Student: The target is a NusG-like N-terminal domain-containing protein from Roseburia intestinalis.

Target sequence: MEQSLVWYPVQSNEERAYIVKNKWQLKKFNRIFGCEAFIYPALYVNFFGEFTPVDIKSISSYEKLGYKIIKL

Starting nanobody, numbered sequentially: QVQLVESGGGLVQPGGSLRLSCAASGSLISEKNMGWYRQAPGKQRELVAHIIIVGSTGYADSVKGRFTISRDNAKNTVYLQMNSLKPEDTAVYYCNEFRYVFRSGRFGPLPNEESWGQGTQVTVSS

The two are predicted to dock like this:
């Protein structure tokens, strides 16, 4: 796993975060992205080609930073 | 087992264009995240473009606006259209599937280490 990947460009208004509240939304997230995520409830913040699961209470903070919040 | 065959490379002058192809067998690219990688001599392999399962694309800063990734699900083939080529684009180009894996509190892309093909050489020089 040590192969580093080049950071993807992030346009200021196209950063996205995905709301995953329950098992069904988690399955959908994993199918859409080919991910093996196991953490819910969480907000999955997409930044520089990675998904960071953060506390779902952080939605408004990421909206203020310009992220587009996606409901699954 | 996935097999990936890259083609379309060659020698081109600066400012030129090439279209790379990645023919896949043993799995359906419509069901995978796919990426184009490149490796110059003495450097690590780097991801330059990707297309996720639902069709959204992403690019490294160094190629954004010049390269376009696409796929043809019926032909099970991924493409990389490379325009405005520069000498720094010289590398062996590889395609591969990837998945997101958990590491250090986040999910990052991990290519399938068992499906790397031979790659296709792109050389940009006068």
């Amino acid at each position: 796993m040590e192969q580093s990947l080049v950071w993807y460009p992030v346009q200021s208004n196209e950063e996205r975060a995905y709301i995953v509240k329950n098992k069904w939304q988690l399955k959908k997230f994993n199918r859409i992205f080919g991910c093996e995520a196991f953490i819910y409830p969480a907000l999955y913040v997409n930044f520089f080609g990675e998904f960071t699961p953060v506390d779902i209470k952080s939605i408004s903070s990421y909206e203020k930073l310009g992220y587009k919040i996606i409901k699954l | 087992q996935v097999q990936l065959v890259e083609s379309g490379g060659g020698l081109v002058q600066p400012g030129g264009s090439l279209r790379l192809s990645c023919a896949a067998s043993g799995s359906l690219i419509s069901e995978k995240n796919m990426g184009w990688y490149r490796q110059a001599p003495g450097k690590q392999r780097e991801l330059v473009a990707h297309i996720i399962i639902v069709g959204s694309t992403g690019y490294a800063d160094s190629v954004k606006g010049r390269f376009t990734i696409s796929r043809d699900n019926a032909k099970n083939t991924v493409y990389l259209q490379m325009n405005s080529l520069k000498p720094e684009d010289t590398a062996v180009y590889y395609c591969n599937e990837f998945r997101y894996v958990f590491r250090s509190g986040r999910f990052g892309p991990l290519p399938n280490e068992e499906s790397w093909g031979q790659g296709t050489q792109v050389t940009v020089s006068s």

Tutor: All structures and binding effects here are computed predictions, untested by experiment.

Student: The first trial changes binder Ile53 to Leu in CDR2 and Pro109 to Ile in CDR3. Ile53 rests against target Ile32, while Pro109 grazes target Leu5, Gly49 and Glu50. What happens?

Tutor: Predicted affinity is lower, so the starting nanobody remains the working design. The variant has no reliable placement on the target, leaving no contacts to explain the loss.

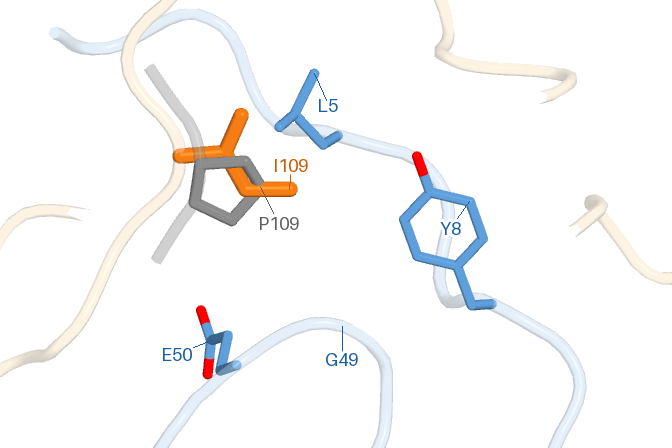
Pro109 to Ile is overlaid on the earlier pose near target Leu5, Gly49 and Glu50, with the old side chain gray, the new orange and the target blue. Dashes in these pictures mark polar contacts in a single prediction; the text follows the consensus of the predictions, so the two can differ.

Student: What about Tyr59 to Arg, Arg106 to Gly and Pro109 to Leu? Tyr59 in CDR2 brushes target Tyr8 and Pro9. Arg106 in CDR3 lies against target Thr52 and forms a salt bridge with Glu50.

Tutor: These are predicted to destabilize the complex. No dependable pose emerges. Glycine cannot supply the salt bridge, a plausible cost, though the other substitutions may contribute.

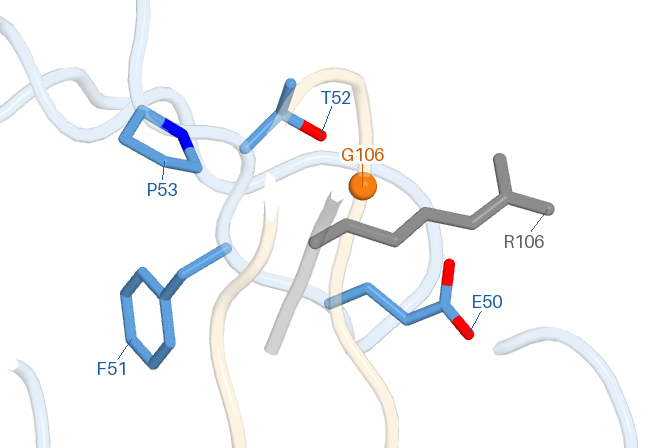
Arg106 to Gly is overlaid on the earlier pose beside target Glu50 and Thr52.

Student: Next come Tyr59 to Met, Gly108 to Arg and Pro109 to Ile. All three old residues make only glancing contact, Gly108 with target Glu50.

Tutor: Predicted affinity is much higher, and this becomes the working design. Arg108 forms a salt bridge with target Glu50. Ile109 sits against target Gly49 and Glu50, its backbone hydrogen bonding to the latter, while Met59 only skims target Phe48.

The pose shifts: binder Leu47 loses its packing and His50 its hydrogen bond with target Tyr8, and binder Tyr100 trades a hydrogen bond to the target backbone at Gly34 for one at Gly49. A second positive charge beside the glutamate probably helps, but no substitution is isolated. Ile109 also appears in the first trial, so its companions seem to matter.

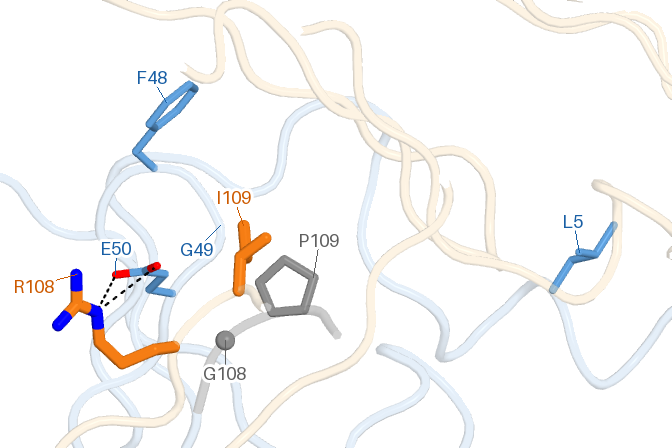
Pro109 to Ile and Gly108 to Arg appear with target Phe48, Gly49 and Glu50.

Student: How do Ser56 to Asp and Tyr100 to Leu fare? Ser56 in CDR2 has no lasting contact. Tyr100 in CDR3 meets target Cys35 and Phe51 as well as Gly49.

Tutor: The pair is predicted to destabilize the complex severely. The binding geometry is uncertain, but leucine lacks both the ring and the hydrogen-bonding hydroxyl, and aspartate may be costly to shield from water.

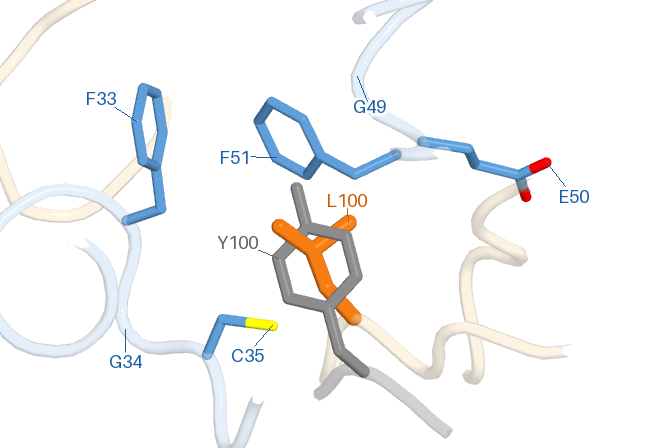
Tyr100 to Leu is superimposed on the earlier pose among target Cys35, Gly49 and Phe51.

Student: Consider Met59 to Tyr, Phe107 to Pro and Arg108 to Tyr. Met59 skims target Phe48, and Arg108 pairs with target Glu50. Phe107 nestles among target Cys35, Ala37, Phe38, Ile39, Tyr44 and Pro53, bonding backbone to backbone with Phe51.

Tutor: Predicted affinity falls sharply, and the model cannot settle on a pose. Proline has neither an aromatic ring nor a backbone NH, so it could disrupt packing and backbone pairing together. Tyr108 also gives up the positive charge.

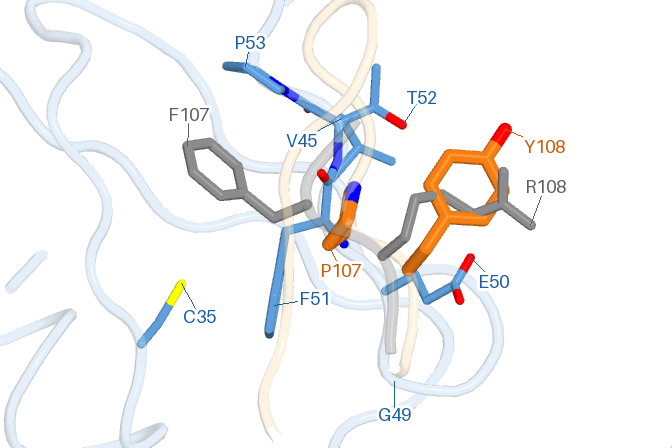
Phe107 to Pro and Arg108 to Tyr are overlaid on the earlier pose near target Glu50, Phe51 and Pro53.

Student: In CDR2, what follows from Ile52 to Pro, Val54 to Thr and Ser56 to Ile? Ile52 leans on target Phe33 and Val54 on target Ile32, while Ser56 lacks a steady partner.

Tutor: Much lower predicted affinity. There is no trustworthy pose to inspect, though proline might distort the backbone leading into the loop.

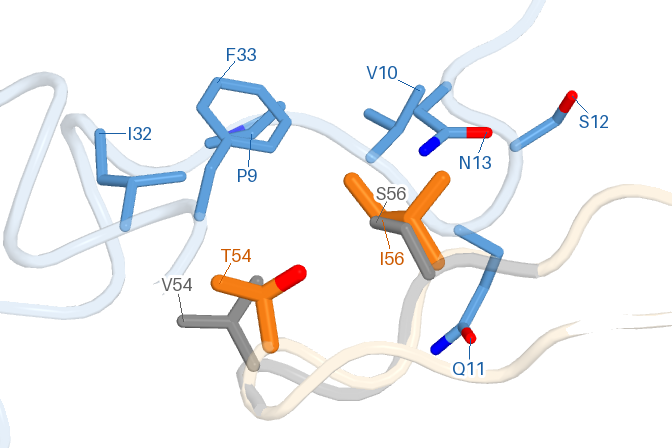
Ser56 to Ile and Val54 to Thr are laid over the earlier pose near target Val10, Ile32 and Phe33.

Student: And Val54 to Thr with Ser56 to Leu, starting from those same contacts?

Tutor: This pair is predicted to stabilize the complex and joins the working design. Thr54 still touches target Ile32 and adds a hydrogen bond to its backbone. Leu56 reaches target Val10 and Phe33. Threonine offers a hydroxyl on a valine-like shape, and leucine covers hydrophobic surface that serine misses, so either or both may help.

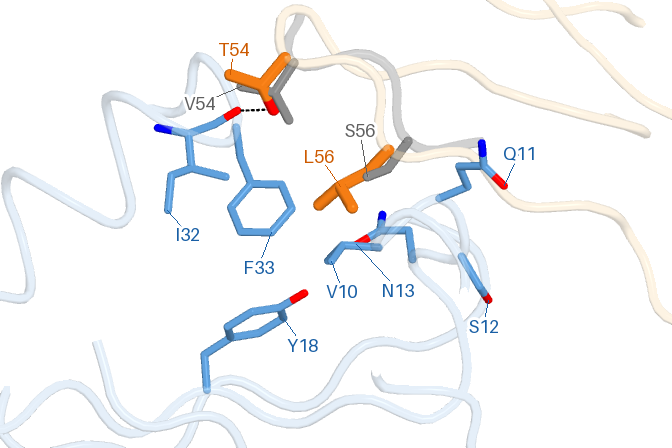
Ser56 to Leu and Val54 to Thr are shown with target Val10, Ile32 and Phe33.

Student: Another trial takes Thr54 to Arg, Leu56 to Ile and Ile109 to Met. That involves the contacts just described, plus those of Ile109 with target Gly49 and Glu50.

Tutor: Predicted affinity drops. In a shifted pose, Arg54 loses the hydrogen bond and approaches target Arg31, where like charges may repel. Ile56 retains only target Phe33. Met109 touches target Val10 and Gly49 but lets go of Glu50. Any of these losses could outweigh the new contact between binder Arg106 and target Thr52.

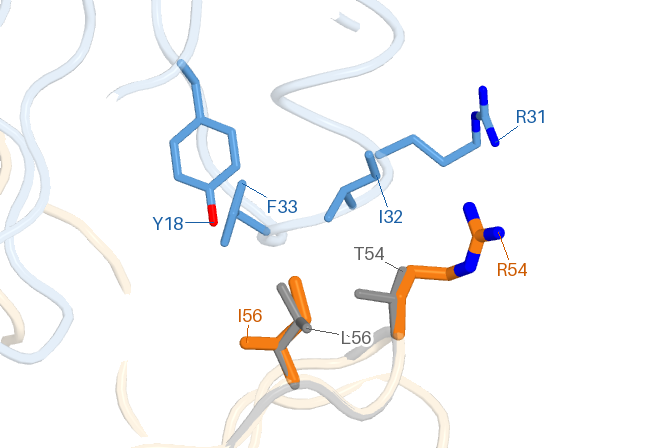
Leu56 to Ile and Thr54 to Arg appear near target Arg31, Ile32 and Phe33, with the old binder overlaid on the new pose.

Student: What of Phe102 to Pro, Arg106 to Phe and Arg108 to Tyr in CDR3? Phe102 covers target Phe38 and Ile39, and both arginines pair with target Glu50.

Tutor: They are predicted to destabilize the complex greatly. No convincing pose results. Likely costs are the loss of both charges facing the glutamate and of an aromatic ring on a hydrophobic patch.

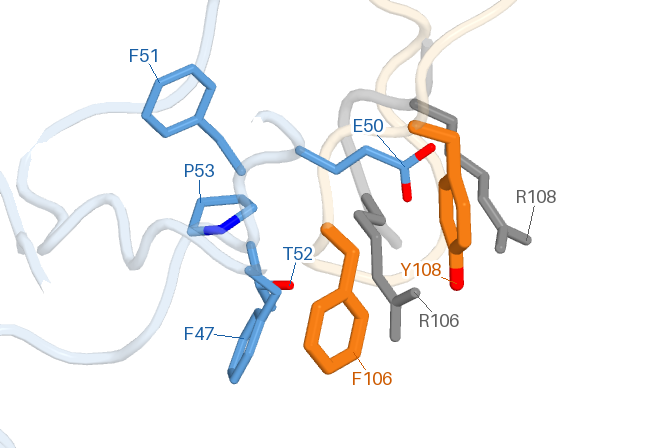
Arg106 to Phe and Arg108 to Tyr are overlaid on the earlier pose beside target Glu50 and Thr52.

Student: Suppose we change Asn33 to Asp and Leu56 to Phe. Binder Asn33, in CDR1, hydrogen bonds to the backbone of target Phe33, and Leu56 touches target Val10 and Phe33.

Tutor: Predicted affinity is far lower, with the placement unresolved. If asparagine donates that hydrogen bond, aspartate cannot replace it. Phenylalanine may also be too bulky for leucine's space.

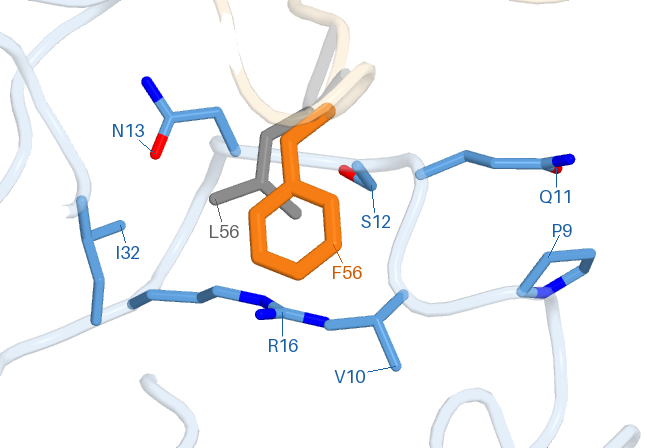
Leu56 to Phe is superimposed on the earlier pose near target Val10, Gln11 and Asn13.

Student: How about Ile29 to Val, Ile53 to Leu and Leu110 to Glu? Ile29 in CDR1 and Leu110 in CDR3 have no persistent contacts, and Ile53 now just grazes target Gly34.

Tutor: Predicted affinity is higher, and all three enter the working design. Val29 and Glu110 find no steady partner, while Leu53 lightly brushes target Arg31 through Gly34. These contacts do not explain the gain.

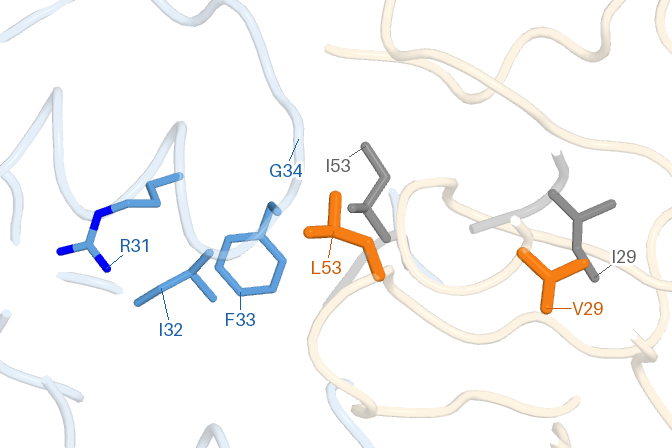
Ile53 to Leu and Ile29 to Val are shown with target Arg31 through Gly34.

Student: Then take Leu53 to Ile, Tyr100 to Leu and Phe102 to Trp. Leu53 has those light contacts, Tyr100 meets target Phe33, Cys35, Gly49 and Phe51, and Phe102 covers target Phe38 and Ile39.

Tutor: A large destabilization is predicted, without a reliable pose. Both trials containing Leu100 fare badly, suggesting that tyrosine matters, although the bigger tryptophan and the reversal at 53 could share responsibility.

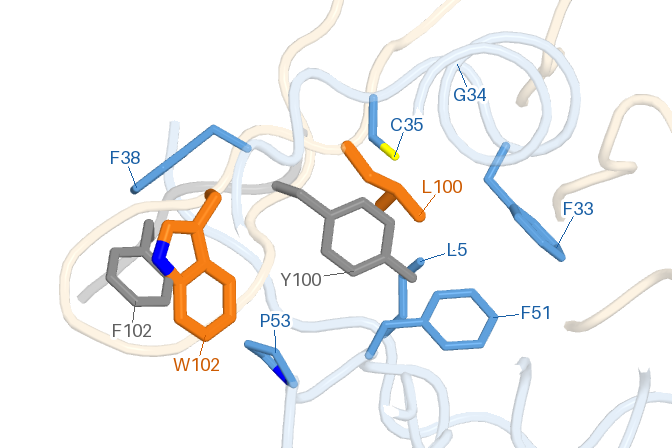
Tyr100 to Leu and Phe102 to Trp appear among target Phe33, Cys35, Phe38 and Phe51.

Student: What comes of Asn33 to Asp, Gly55 to Met and Phe102 to Leu? Asn33 bonds to target Phe33, Gly55 in CDR2 has no regular partner, and Phe102 rests on target Phe38 and Ile39.

Tutor: Predicted affinity again falls steeply. The new contacts are unknown. Asp33 recurs in a large loss, but leucine may also cover the patch less well, and the loop may need glycine's flexibility.

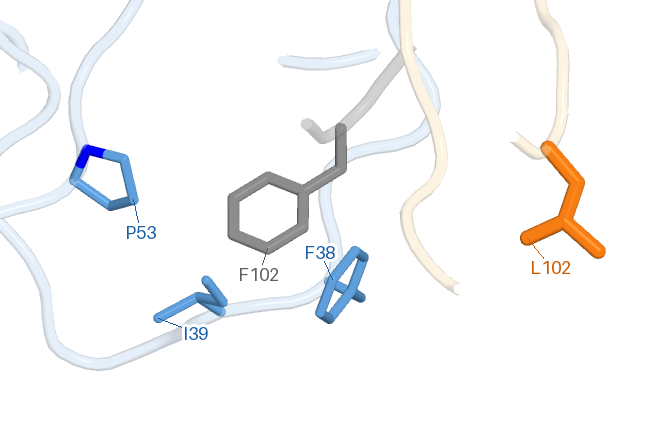
Phe102 to Leu is overlaid on the earlier pose beside target Phe38, Ile39 and Pro53.

Student: Next are Ile52 to Thr, Thr57 to Asp and Met59 to Lys. Ile52 touches target Phe33, Thr57 pairs its backbone with those of target Gln11 and Asn13, and Met59 skims target Glu14 and Phe48.

Tutor: The set is predicted to destabilize the complex. Thr52 and Asp57 preserve the old contacts, and the Lys59 backbone hydrogen bonds to target Glu14, but binder Arg106 loses its packing against target Glu50. That loss, or a more polar residue against target Phe33, may be responsible.

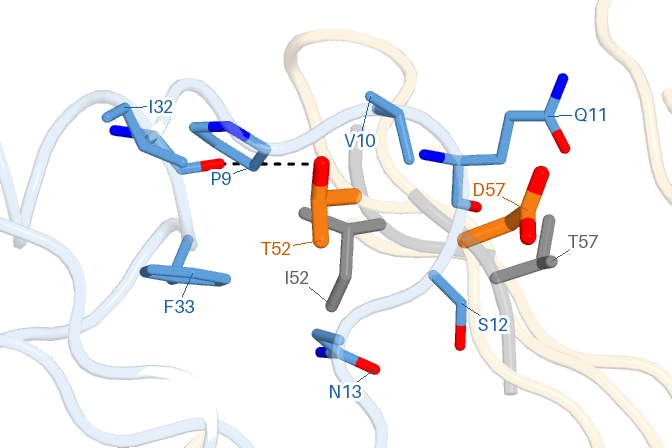
Thr57 to Asp and Ile52 to Thr are shown with target Gln11, Asn13 and Phe33.

Student: And Ile52 to Pro, Tyr100 to Phe and Gly105 to Tyr? Ile52 leans on target Phe33, Tyr100 hydrogen bonds to target Gly49, and Gly105 in CDR3 grazes target Thr52 and Pro53.

Tutor: Predicted affinity is much lower, and no clear pose emerges. Phenylalanine keeps the ring but drops the bonding hydroxyl. Still, Pro52 also belongs to an earlier large loss, and Tyr105 could crowd the target, so the hydroxyl's value stays uncertain.

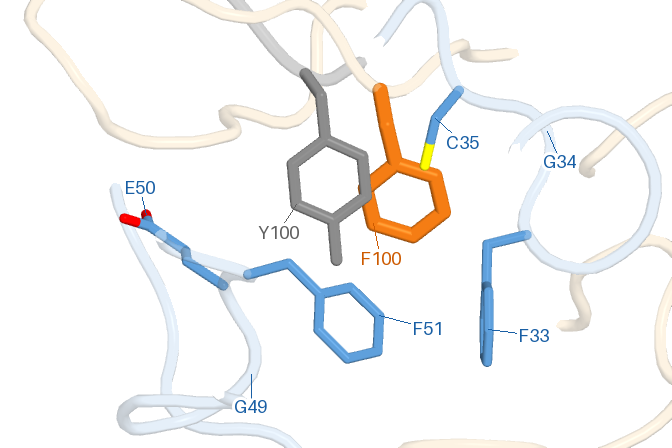
Tyr100 to Phe appears among target Phe33, Cys35, Gly49 and Phe51.

Student: What happens with Leu56 to Pro and Phe107 to Ile? Leu56 now lies against target Gln11, Asn13 and Phe33, and Phe107 occupies the hydrophobic site around target Ala37 and Tyr44.

Tutor: They are predicted to destabilize the complex strongly. The arrangement is uncertain, but proline might disturb the backbone pairing of neighboring binder Thr57, and the shorter, branched isoleucine probably cannot reproduce the ring's reach.

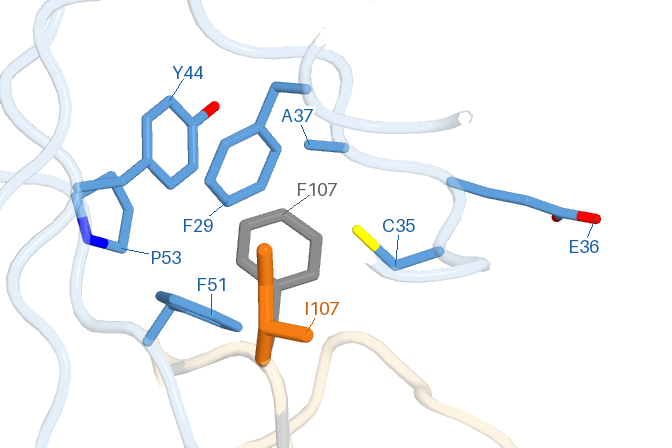
Phe107 to Ile is shown with target Cys35, Ala37, Tyr44 and Pro53.

Student: Consider Leu53 to Asp, Phe107 to Tyr and Ile109 to Leu. Leu53 brushes target Arg31 through Gly34, Phe107 fills that same site, and Ile109 meets target Gly49 and Glu50.

Tutor: Predicted affinity declines greatly, with no credible pose. Tyrosine may bury a hydroxyl without a partner, though the new charge at 53 or the altered branching at 109 could also matter.

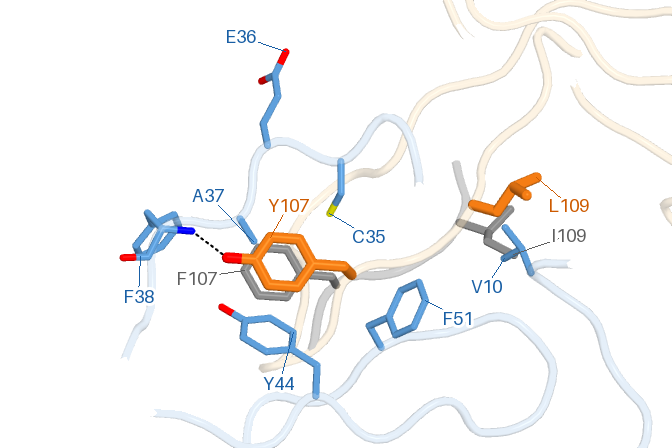
Phe107 to Tyr and Ile109 to Leu appear with target Val10, Ala37, Phe38 and Tyr44.

Student: How do Thr54 to Asn, Gly58 to Ile and Gly105 to Ser fare? Thr54 touches and hydrogen bonds to target Ile32. Gly58 skims target Glu14 and Phe48, and Gly105 target Thr52 and Pro53.

Tutor: These are predicted to destabilize the complex substantially. Asn54 keeps the packing but loses the bond, Ile58 grazes target Asn46, and Ser105 adds no contact. The pose shifts, bringing binder Leu53 onto target Gly34 and binder Lys64 onto target Asn13. Meanwhile binder Leu47 and His50 lose their packing with target Phe48, as does binder Leu56 with target Asn13. Bulk at 58 may pry that region apart.

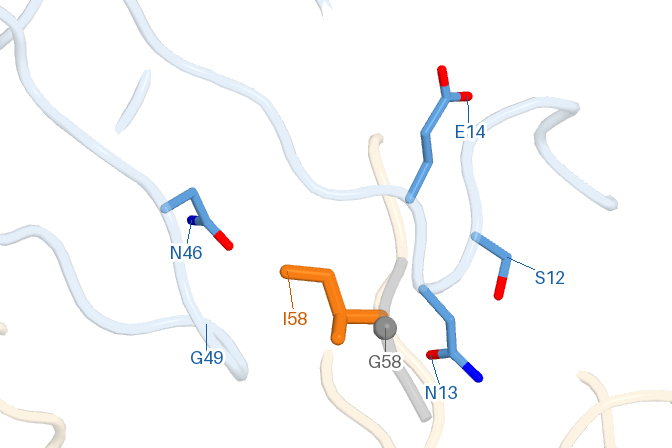
Gly58 to Ile is shown near target Asn13, Glu14 and Asn46.

Student: Which design is best overall?

Tutor: The working design carrying Ile29 to Val, Ile53 to Leu, Val54 to Thr, Ser56 to Leu, Tyr59 to Met, Gly108 to Arg, Pro109 to Ile and Leu110 to Glu. Its predicted affinity is far higher than the starting nanobody's, and its interface is modeled with confidence.

Its sequence: QVQLVESGGGLVQPGGSLRLSCAASGSLVSEKNMGWYRQAPGKQRELVAHIILTGLTGMADSVKGRFTISRDNAKNTVYLQMNSLKPEDTAVYYCNEFRYVFRSGRFRIEPNEESWGQGTQVTVSS

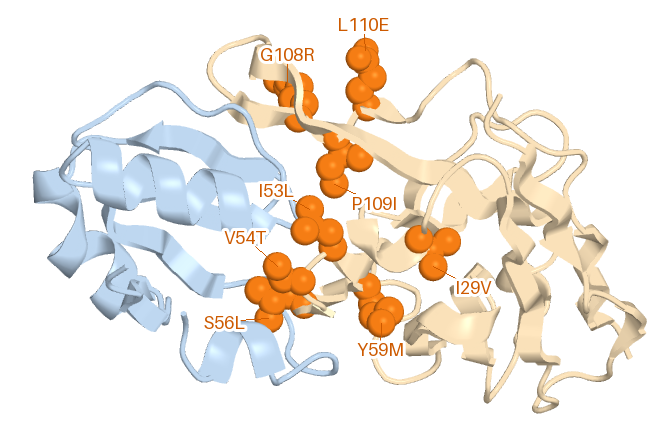
The final complex shows the target in pale blue and the binder in pale orange, with substituted side chains as orange spheres.

Student: So what does this target want from a binder?

Tutor: The predictions favor an aromatic CDR3: Tyr100 against target Phe33, Cys35 and Phe51, Phe102 over target Phe38 and Ile39, and Phe107 among target Ala37, Tyr44 and Pro53. Around target Glu50, they favor positive side chains at binder 106 and 108, with isoleucine at 109.

In CDR2, they favor aliphatic Ile52 and Leu56 against target Phe33, and a small hydrogen-bonding Thr54 beside target Ile32. Binder Asn33 and Thr57 hold the target backbone, binder Leu47, His50 and Ala60 surround target Phe48, and framework Lys64 pairs with target Glu14.

They disfavor variants that put proline at these contacts, replace the aromatics or arginines, add bulk at binder glycines 55, 58 or 105, put aspartate at binder 33, or bring positive charge near target Arg31. Because substitutions always come in groups here, each single-position preference remains an inference.